The target is the ribonuclease VapC, from the Terrabacteria group.

Target sequence: MIVTDASAVLDVLLHPSDVPALVERILTSGDAVAAPDLLDVEVLSVLRRWERRGEISARRGGQVLDDLQLLPIVRHPARPLVRAAWALRHTLTAYDAQYVALAKALSATLATTDGRMAKAARAAGVQAV

Starting minibinder sequence: SGELRRDMRDLEFFRKLIRRAQAAGDSEKARNLIRFAVRLMRQALALVEVLLEEAARELGSPGAEVTPEEYEEYKALYPELTRDYREYSAAVA

Backbone model:
């Protein structure tokens, strides 16, 4: 079981040859892949910011959003996770705590390229890659 | 274009993974990789089409986005990508 964040899924969608291990885990694995519903909002927010800065075209951003919808990533609602996320408030933002809380609830490994989130996940007893 | 070069590098990466999965007899992994590669090929073809159209209008003009060398590269690439796209698409249809 893998829980992915926005950083990992964007790397897979935008430069997969730079992240071969994530590509294998997310695209070809026998492991189930999950994320909070927040994932879609975070990806949308990042793509909008990059497009406004000229770092990605509107065409490319739209293609990333289409590809995200087709990835086999099961979404989980935030509501059941709020108390677990609250317990993490001293080390994580509310947004990051959702990912770690979900990974803990599913006994999953967290896939992230964010070193601070990975460190905080490990401190909470969640394996991170 | 830097975007097209990245797409072609990513496609080469997927081709290697697909060949490894096929050699290992892992048909499900190979099909999943081909499905994603087909999406990337469609993206790369759309980009090549746009670049060829822009180059045809601007070739030789100062400030042209596509150089004559790039234009010839894209012209050569387009039929190769089209063939691969059709072949891979048929494999997962």
């Amino acid at each position: 079981m893998i829980v992915t964040d926005a950083s990992a899924v964007l790397d897979v969608l935008l430069h997969p040859s730079d992240v071969p291990a994530l590509v294998e885990r997310i695209l070809t694995s026998g492991d189930a892949v999950a994320a909070p519903d927040l994932l879609d909002v975070e990806v949308l927010s990042v793509l909008r910011r990059w497009e406004r800065r000229g770092e990605i075209s509107a065409r490319r951003g739209g293609q990333v959003l289409d590809d995200l919808q087709l990835l086999p990533i099961v979404r989980h609602p935030a509501r059941p996770l709020v108390r677990a996320a609250w317990a993490l408030r001293h080390t994580l933002t509310a947004y990051d705590a959702q990912y770690v809380a979900l990974a803990k609830a599913l006994s999953a490994t967290l896939a992230t390229t964010d070193g601070r989130m990975a460190k905080a996940a490990r401190a909470a007893g969640v394996q991170a890659v | 274009s830097g975007e097209l070069r990245r797409d072609m590098r990513d496609l080469e990466f997927f081709r290697k993974l697909i060949r490894r999965a096929q050699a290992a007899g892992d048909s499900e992994k190979a099909r999943n990789l081909i499905r994603f590669a087909v999406r990337l090929m469609r993206q790369a073809l759309a980009l090549v089409e746009v670049l060829l159209e822009e180059a045809a209008r601007e070739l030789g003009s100062p400030g042209a986005e596509v150089t004559p060398e790039e234009y010839e590269e894209y012209k050569a690439l387009y039929p190769e990508l089209t063939r691969d796209y059709r072949e891979y698409s048929a494999a997962v249809a």

Every structure and binding outcome described here is a computational prediction, not a measurement.

If R39H is made, the binder is predicted to bind about as well as its parent, the best design so far. Arg39, on binder helix 2, packs against the target's Asp67 and Leu70 and forms a salt bridge with Asp67. Histidine keeps the packing and substitutes a hydrogen bond, so a full positive charge seems dispensable here. The parent keeps Arg39.

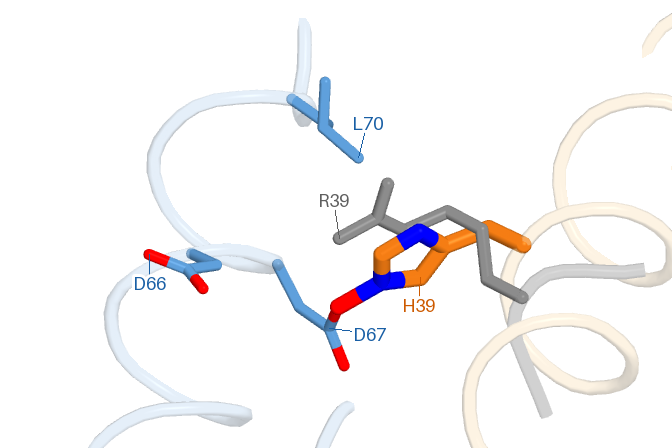
R39H beside target Asp66, Asp67 and Leu70, with the old side chain in gray, the new one in orange and target residues in blue. The close-ups each come from a single predicted structure, whose polar contacts are dashed; some don't hold up in repeat predictions, and the text doesn't count them.

The D10F/F14I/L17F/A46L variant is predicted to bind far worse, with no reliable docked structure. On binder helix 1, Asp10 hydrogen-bonds to target Ser17, including its backbone, and Phe14 rests on target Pro16 and Leu27. Binder Leu17 and Ala46 only graze the target. Phenylalanine cannot make Asp10's hydrogen bonds, a plausible cause, though the mutations cannot be judged separately. None is kept.

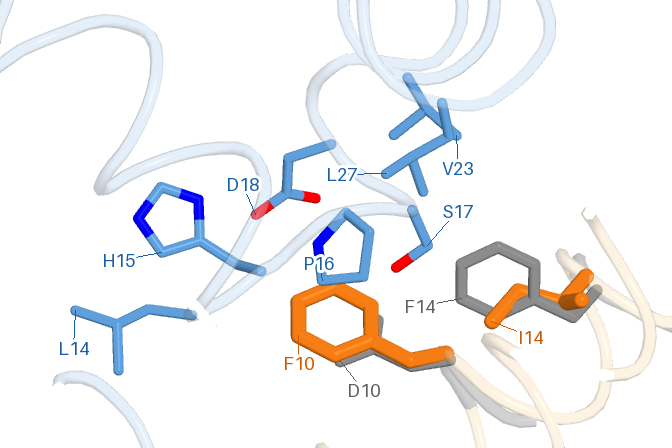
D10F and F14I, overlaid on the parent's pose, near target Pro16, Ser17 and Leu27.

In silico, the F13I variant's affinity declines relative to the parent. Phe13, on binder helix 1, spreads across the target's Pro16, Ser17, Pro20 and Val23, while isoleucine reaches only Ser17. The shorter, branched side chain apparently cannot cover this largely nonpolar patch as a flat ring does. Phe13 stays.

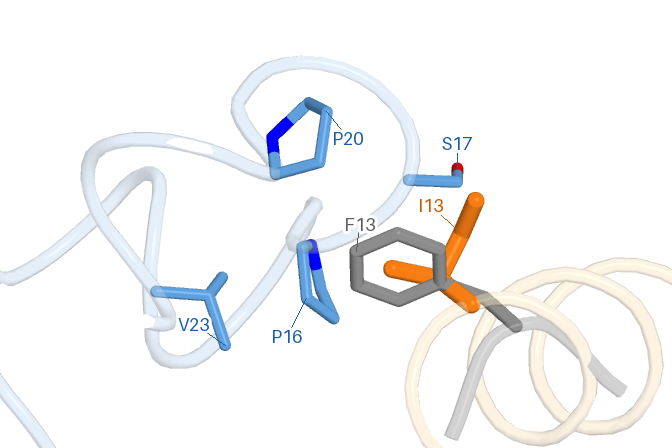
F13I with target Pro16, Ser17, Pro20 and Val23.

In the F14Y variant, predicted recognition of the target is better. Tyrosine packs against target Pro16 and Leu27 just as phenylalanine does, preserving a ring next to proline, which is often a favorable pairing. The added hydroxyl has no evident partner, so the contacts do not explain the gain. This candidate becomes the parent.

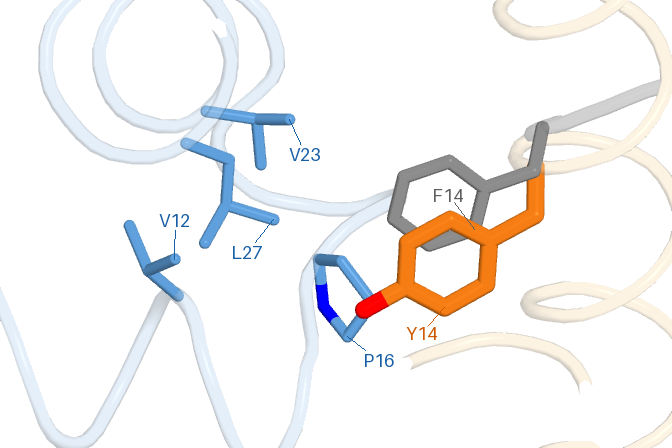
F14Y among target Val12, Pro16, Val23 and Leu27.

Here is what E3Y/D10Q/L33A/F36Y does in the model: it lowers affinity sharply, leaving the binding mode uncertain. In the parent, binder Glu3 pairs with target Arg60, Asp10 holds target Ser17, and Leu33 has no consistent partner. Binder Phe36 lies against target Leu13, Leu27 and Leu71. Removing both carboxylates could be costly, as could pushing a hydroxyl among leucines. The parent is unchanged.

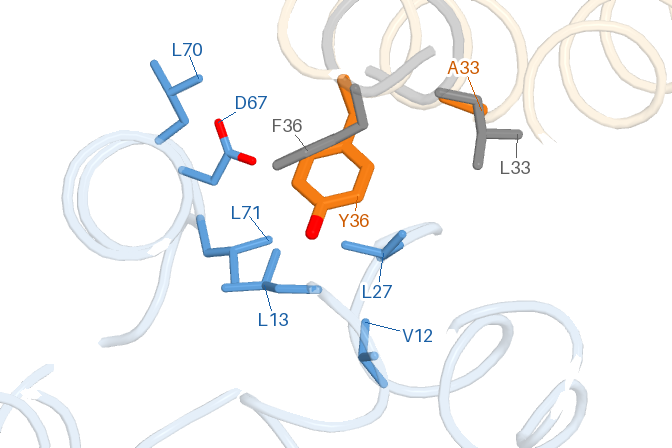
F36Y and L33A, overlaid on the parent's pose, near target Leu13, Leu27 and Leu71.

If E3M/F13E/Y14I/F36L is tested, it is expected to come out far behind the parent. No dependable complex is predicted. The binder gives up Glu3's salt bridge and the rings at 13, 14 and 36 that cover the target's prolines and leucines, and it brings a charge to the nonpolar patch under Phe13. Lost packing is a likely contributor, and the candidate is dropped.

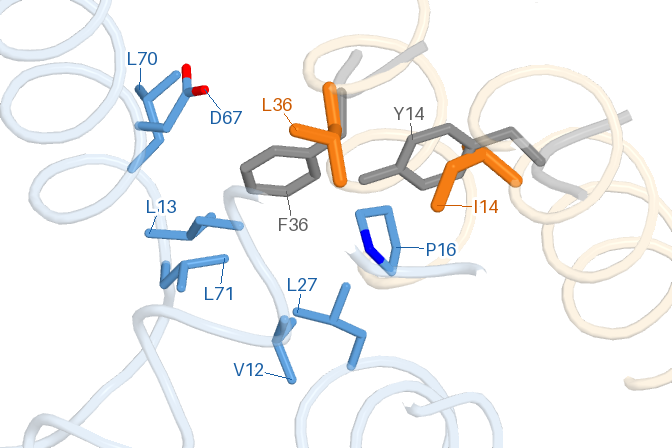
F36L and Y14I with target Leu13, Pro16, Leu27 and Leu71.

If L33F is made, the binder should bind the target better, according to the prediction. Leu33, on binder helix 2, makes no lasting contact in the current parent, whereas phenylalanine packs against target Thr28. The larger side chain probably closes a gap at this edge of the interface. Phe33 is carried forward.

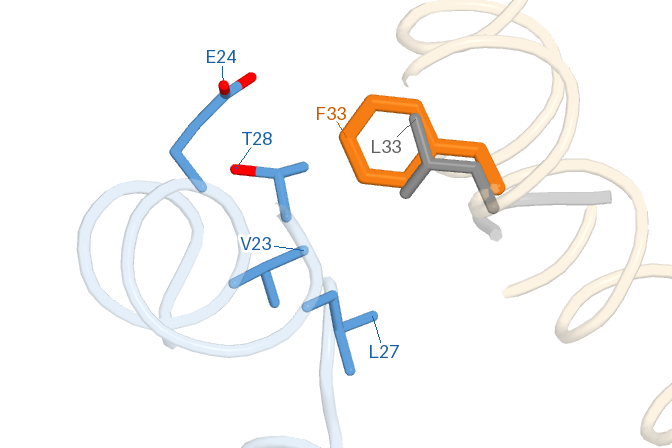
L33F near target Glu24, Leu27 and Thr28.

The F36W variant binds the target better in the model. In this parent, Phe36 on binder helix 2 touches target Leu27, Asp67 and Leu71. Tryptophan keeps those contacts and also reaches target Leu13. Its broader ring system likely buries more of this leucine-rich surface, which draws on separate stretches of the target chain. This is the new parent.

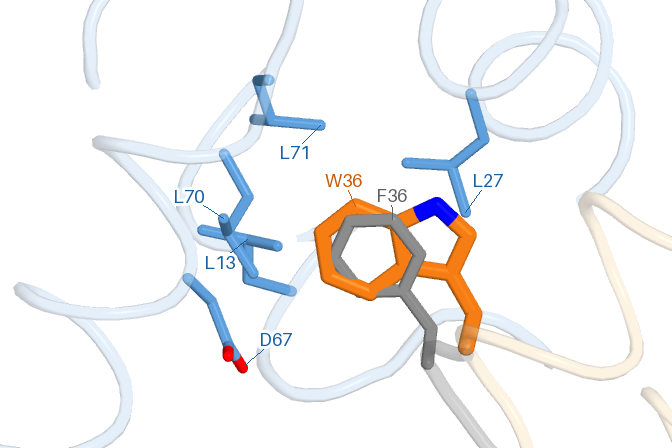
F36W among target Leu13, Leu27, Asp67, Leu70 and Leu71.

The E58D variant's computed affinity is on par with the parent's. Position 58 on binder helix 2 has no steady contact with the target as either residue. Shortening a side chain away from the interface while preserving its charge would be expected to matter little. Glu58 remains.

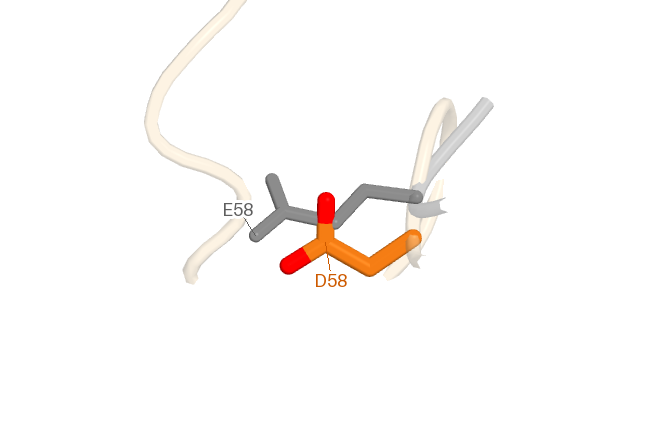
E58D, with no target residue close enough to be drawn.

In the D7M/F33L/Q43H/Y85R variant, recognition of the target is predicted to improve. Binder Met7 packs against target Arg60 in place of Asp7's salt bridge, and binder Glu3 also loses its pairing with that arginine. Where binder Gln43 engages target Arg60 and Gln63, His43 packs on Gln63 and Asp67 and hydrogen-bonds to Asp67. The restored Leu33 touches target Thr28, and position 85, on binder helix 3, stays clear of the target.

Elsewhere, binder Trp36 gains target Leu70, and binder Leu47 settles against target Arg59. Arginine's long stem offers a packing surface, so broader nonpolar contact may outweigh the lost charge pairs, but no single mutation can take the credit. All four pass into the parent.

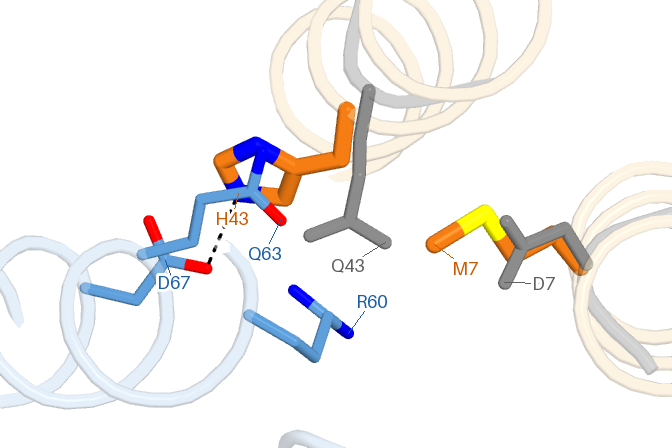
Q43H and D7M with target Arg60, Gln63 and Asp67.

Here is the predicted effect of M7H/F13W/N32E/R85N: it lowers affinity. Binder His7 trades packing on target Arg60 for a hydrogen bond to it, and also packs on target Leu14 and bonds to its backbone. Trp13 covers the same patch as Phe13, while positions 32 and 85 contribute little direct contact.

Meanwhile, binder Tyr14 loses target Leu27, binder Arg39's salt bridge to Asp67 gives way to packing, and binder Glu3 shifts from target Arg59 to Arg60. Binder Arg6 gains a hydrogen bond to target His15. The new polar contacts may not repay what is lost, and the parent stands.

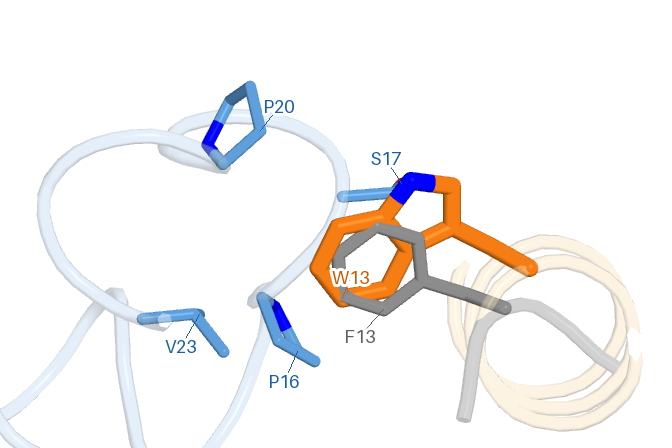
F13W with target Pro16, Ser17, Pro20 and Val23.

If R6K/D10E/R39Q/L47I is tested, it should finish far behind the parent, since the prediction finds no convincing placement for it. Each mutation looks mild, yet together they disturb the binder's contacts with target Ser17, Asp67 and Arg59, plus a glancing one with His15. Glutamate keeps Asp10's charge but may be too long for its hydrogen bonds, a possibility this combination cannot isolate. The candidate is set aside.

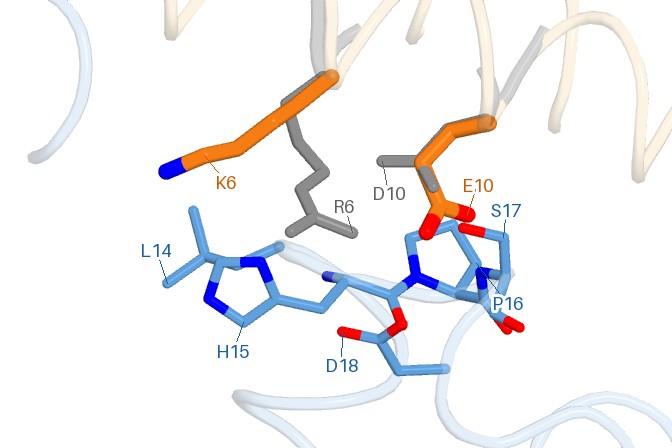
D10E and R6K, overlaid on the parent's pose, near target His15, Pro16 and Ser17.

If K29R is made, the binder is expected to bind the target about equally well. At this position on binder helix 2, lysine and arginine both form a salt bridge with target Glu24 and pack against Thr28. Either long, positive side chain seems to serve. The parent retains Lys29.

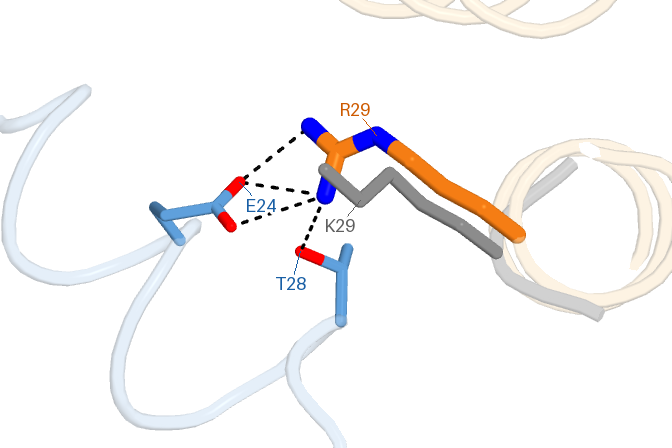
K29R with target Glu24 and Thr28.

The E3W/R6N/M7Y/L33Q variant is predicted to bind far worse, and its position on the target is unresolved. In the parent, binder Glu3 pairs with target Arg59, Arg6 brushes His15, Met7 lies on Arg60 and Leu33 meets Thr28. Bulky rings at 3 and 7 may crowd the target's arginines while removing a favorable charge, although the other mutations could also contribute. None is adopted.

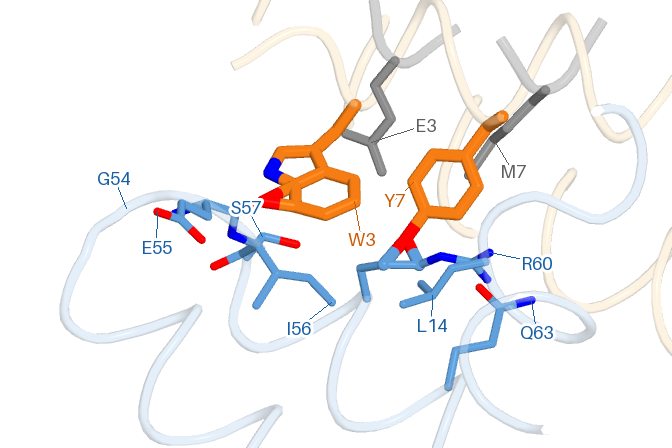
E3W and M7Y near target Leu14, Arg60 and Gln63.

In silico, the W36N variant's affinity falls below the parent's. Binder Trp36 spans target Leu13, Leu27, Asp67, Leu70 and Leu71, but asparagine retains only Leu27. A small polar side chain presumably leaves the leucines uncovered, which agrees with the earlier gain from enlarging phenylalanine to tryptophan. Trp36 stays.

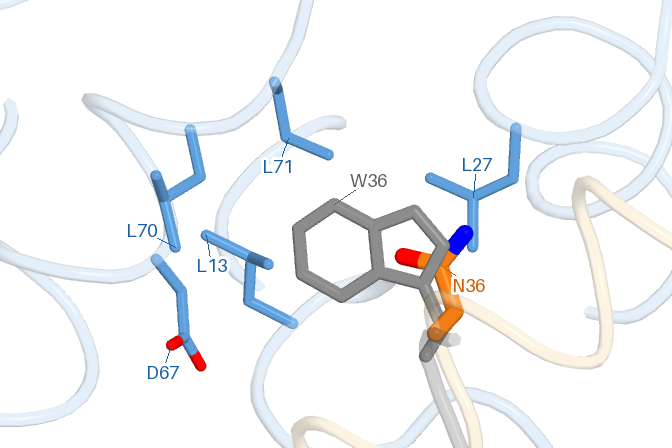
W36N among target Leu13, Leu27, Asp67, Leu70 and Leu71.

In the R6N/F13I/K29S/V50W variant, predicted recognition is much poorer, with no trustworthy bound arrangement. F13I is already unfavorable alone, and K29S removes the charge that pairs with target Glu24. Binder Arg6 and Val50 only skim target His15 and Arg59, respectively, though a tryptophan at 50 might introduce crowding. These costs may add up, and the parent is retained.

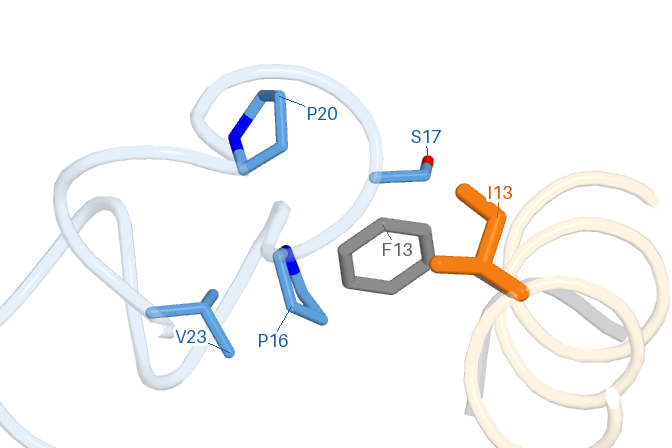
F13I, overlaid on the parent's pose, with target Pro16, Ser17, Pro20 and Val23.

Here is what D10S does in the prediction: it lowers affinity drastically, and the binder no longer docks with any certainty. Binder Asp10 packs on target Pro16 and hydrogen-bonds to both the side chain and backbone of Ser17. Serine is polar too, but shorter and uncharged. This lone mutation suggests that the carboxylate's reach and shape anchor helix 1, consistent with the poor showing of the candidates carrying phenylalanine, glutamine or glutamate here. Asp10 is kept.

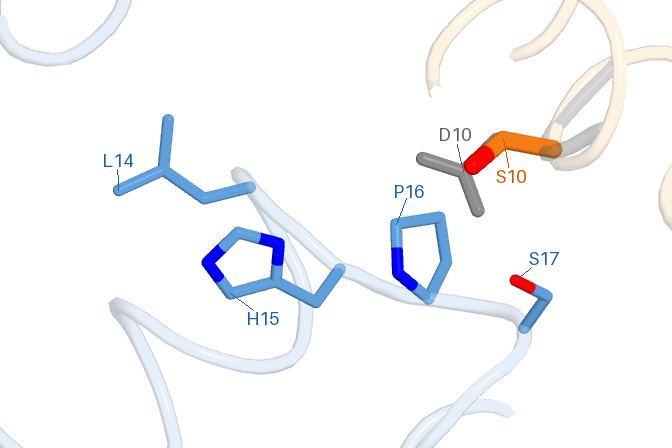
D10S, overlaid on the parent's pose, near target His15, Pro16 and Ser17.

The best design overall is the one produced by D7M/F33L/Q43H/Y85R. It differs from the start by D7M/F14Y/F36W/Q43H/Y85R and is predicted to bind far better, with a confidently modelled interface.

Final minibinder sequence: SGELRRMMRDLEFYRKLIRRAQAAGDSEKARNLIRWAVRLMRHALALVEVLLEEAARELGSPGAEVTPEEYEEYKALYPELTRDRREYSAAVA

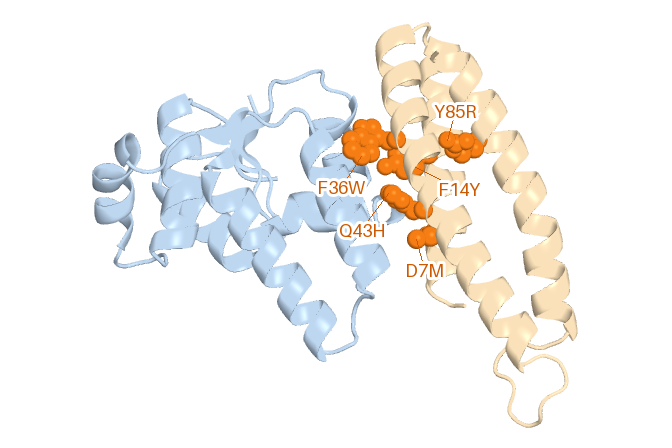
The final complex, with the target in pale blue, the binder in pale orange and side chains that differ from the start as orange spheres.

For this target, the predictions favor a precise polar anchor alongside broad aromatic packing. Binder helix 1 does best with aspartate at 10 against target Ser17, phenylalanine at 13 over Pro16, Pro20 and Val23, and tyrosine at 14 against Pro16 and Leu27. On binder helix 2, tryptophan at 36 is preferred for the target's cluster of Leu13, Leu27, Leu70 and Leu71.

The surrounding binder positions appear more tolerant. Lysine or arginine at 29 suits target Glu24, leucine or phenylalanine at 33 can meet Thr28, and arginine or histidine at 39 can engage Asp67. The best design also places His43 against target Asp67, Met7 against Arg60, and Glu3 and Leu47 against Arg59, though their individual value is not established. The predictions argue against replacing Asp10, even conservatively, and against exchanging the rings at 13 and 36 for smaller side chains that leave the target's nonpolar surface bare.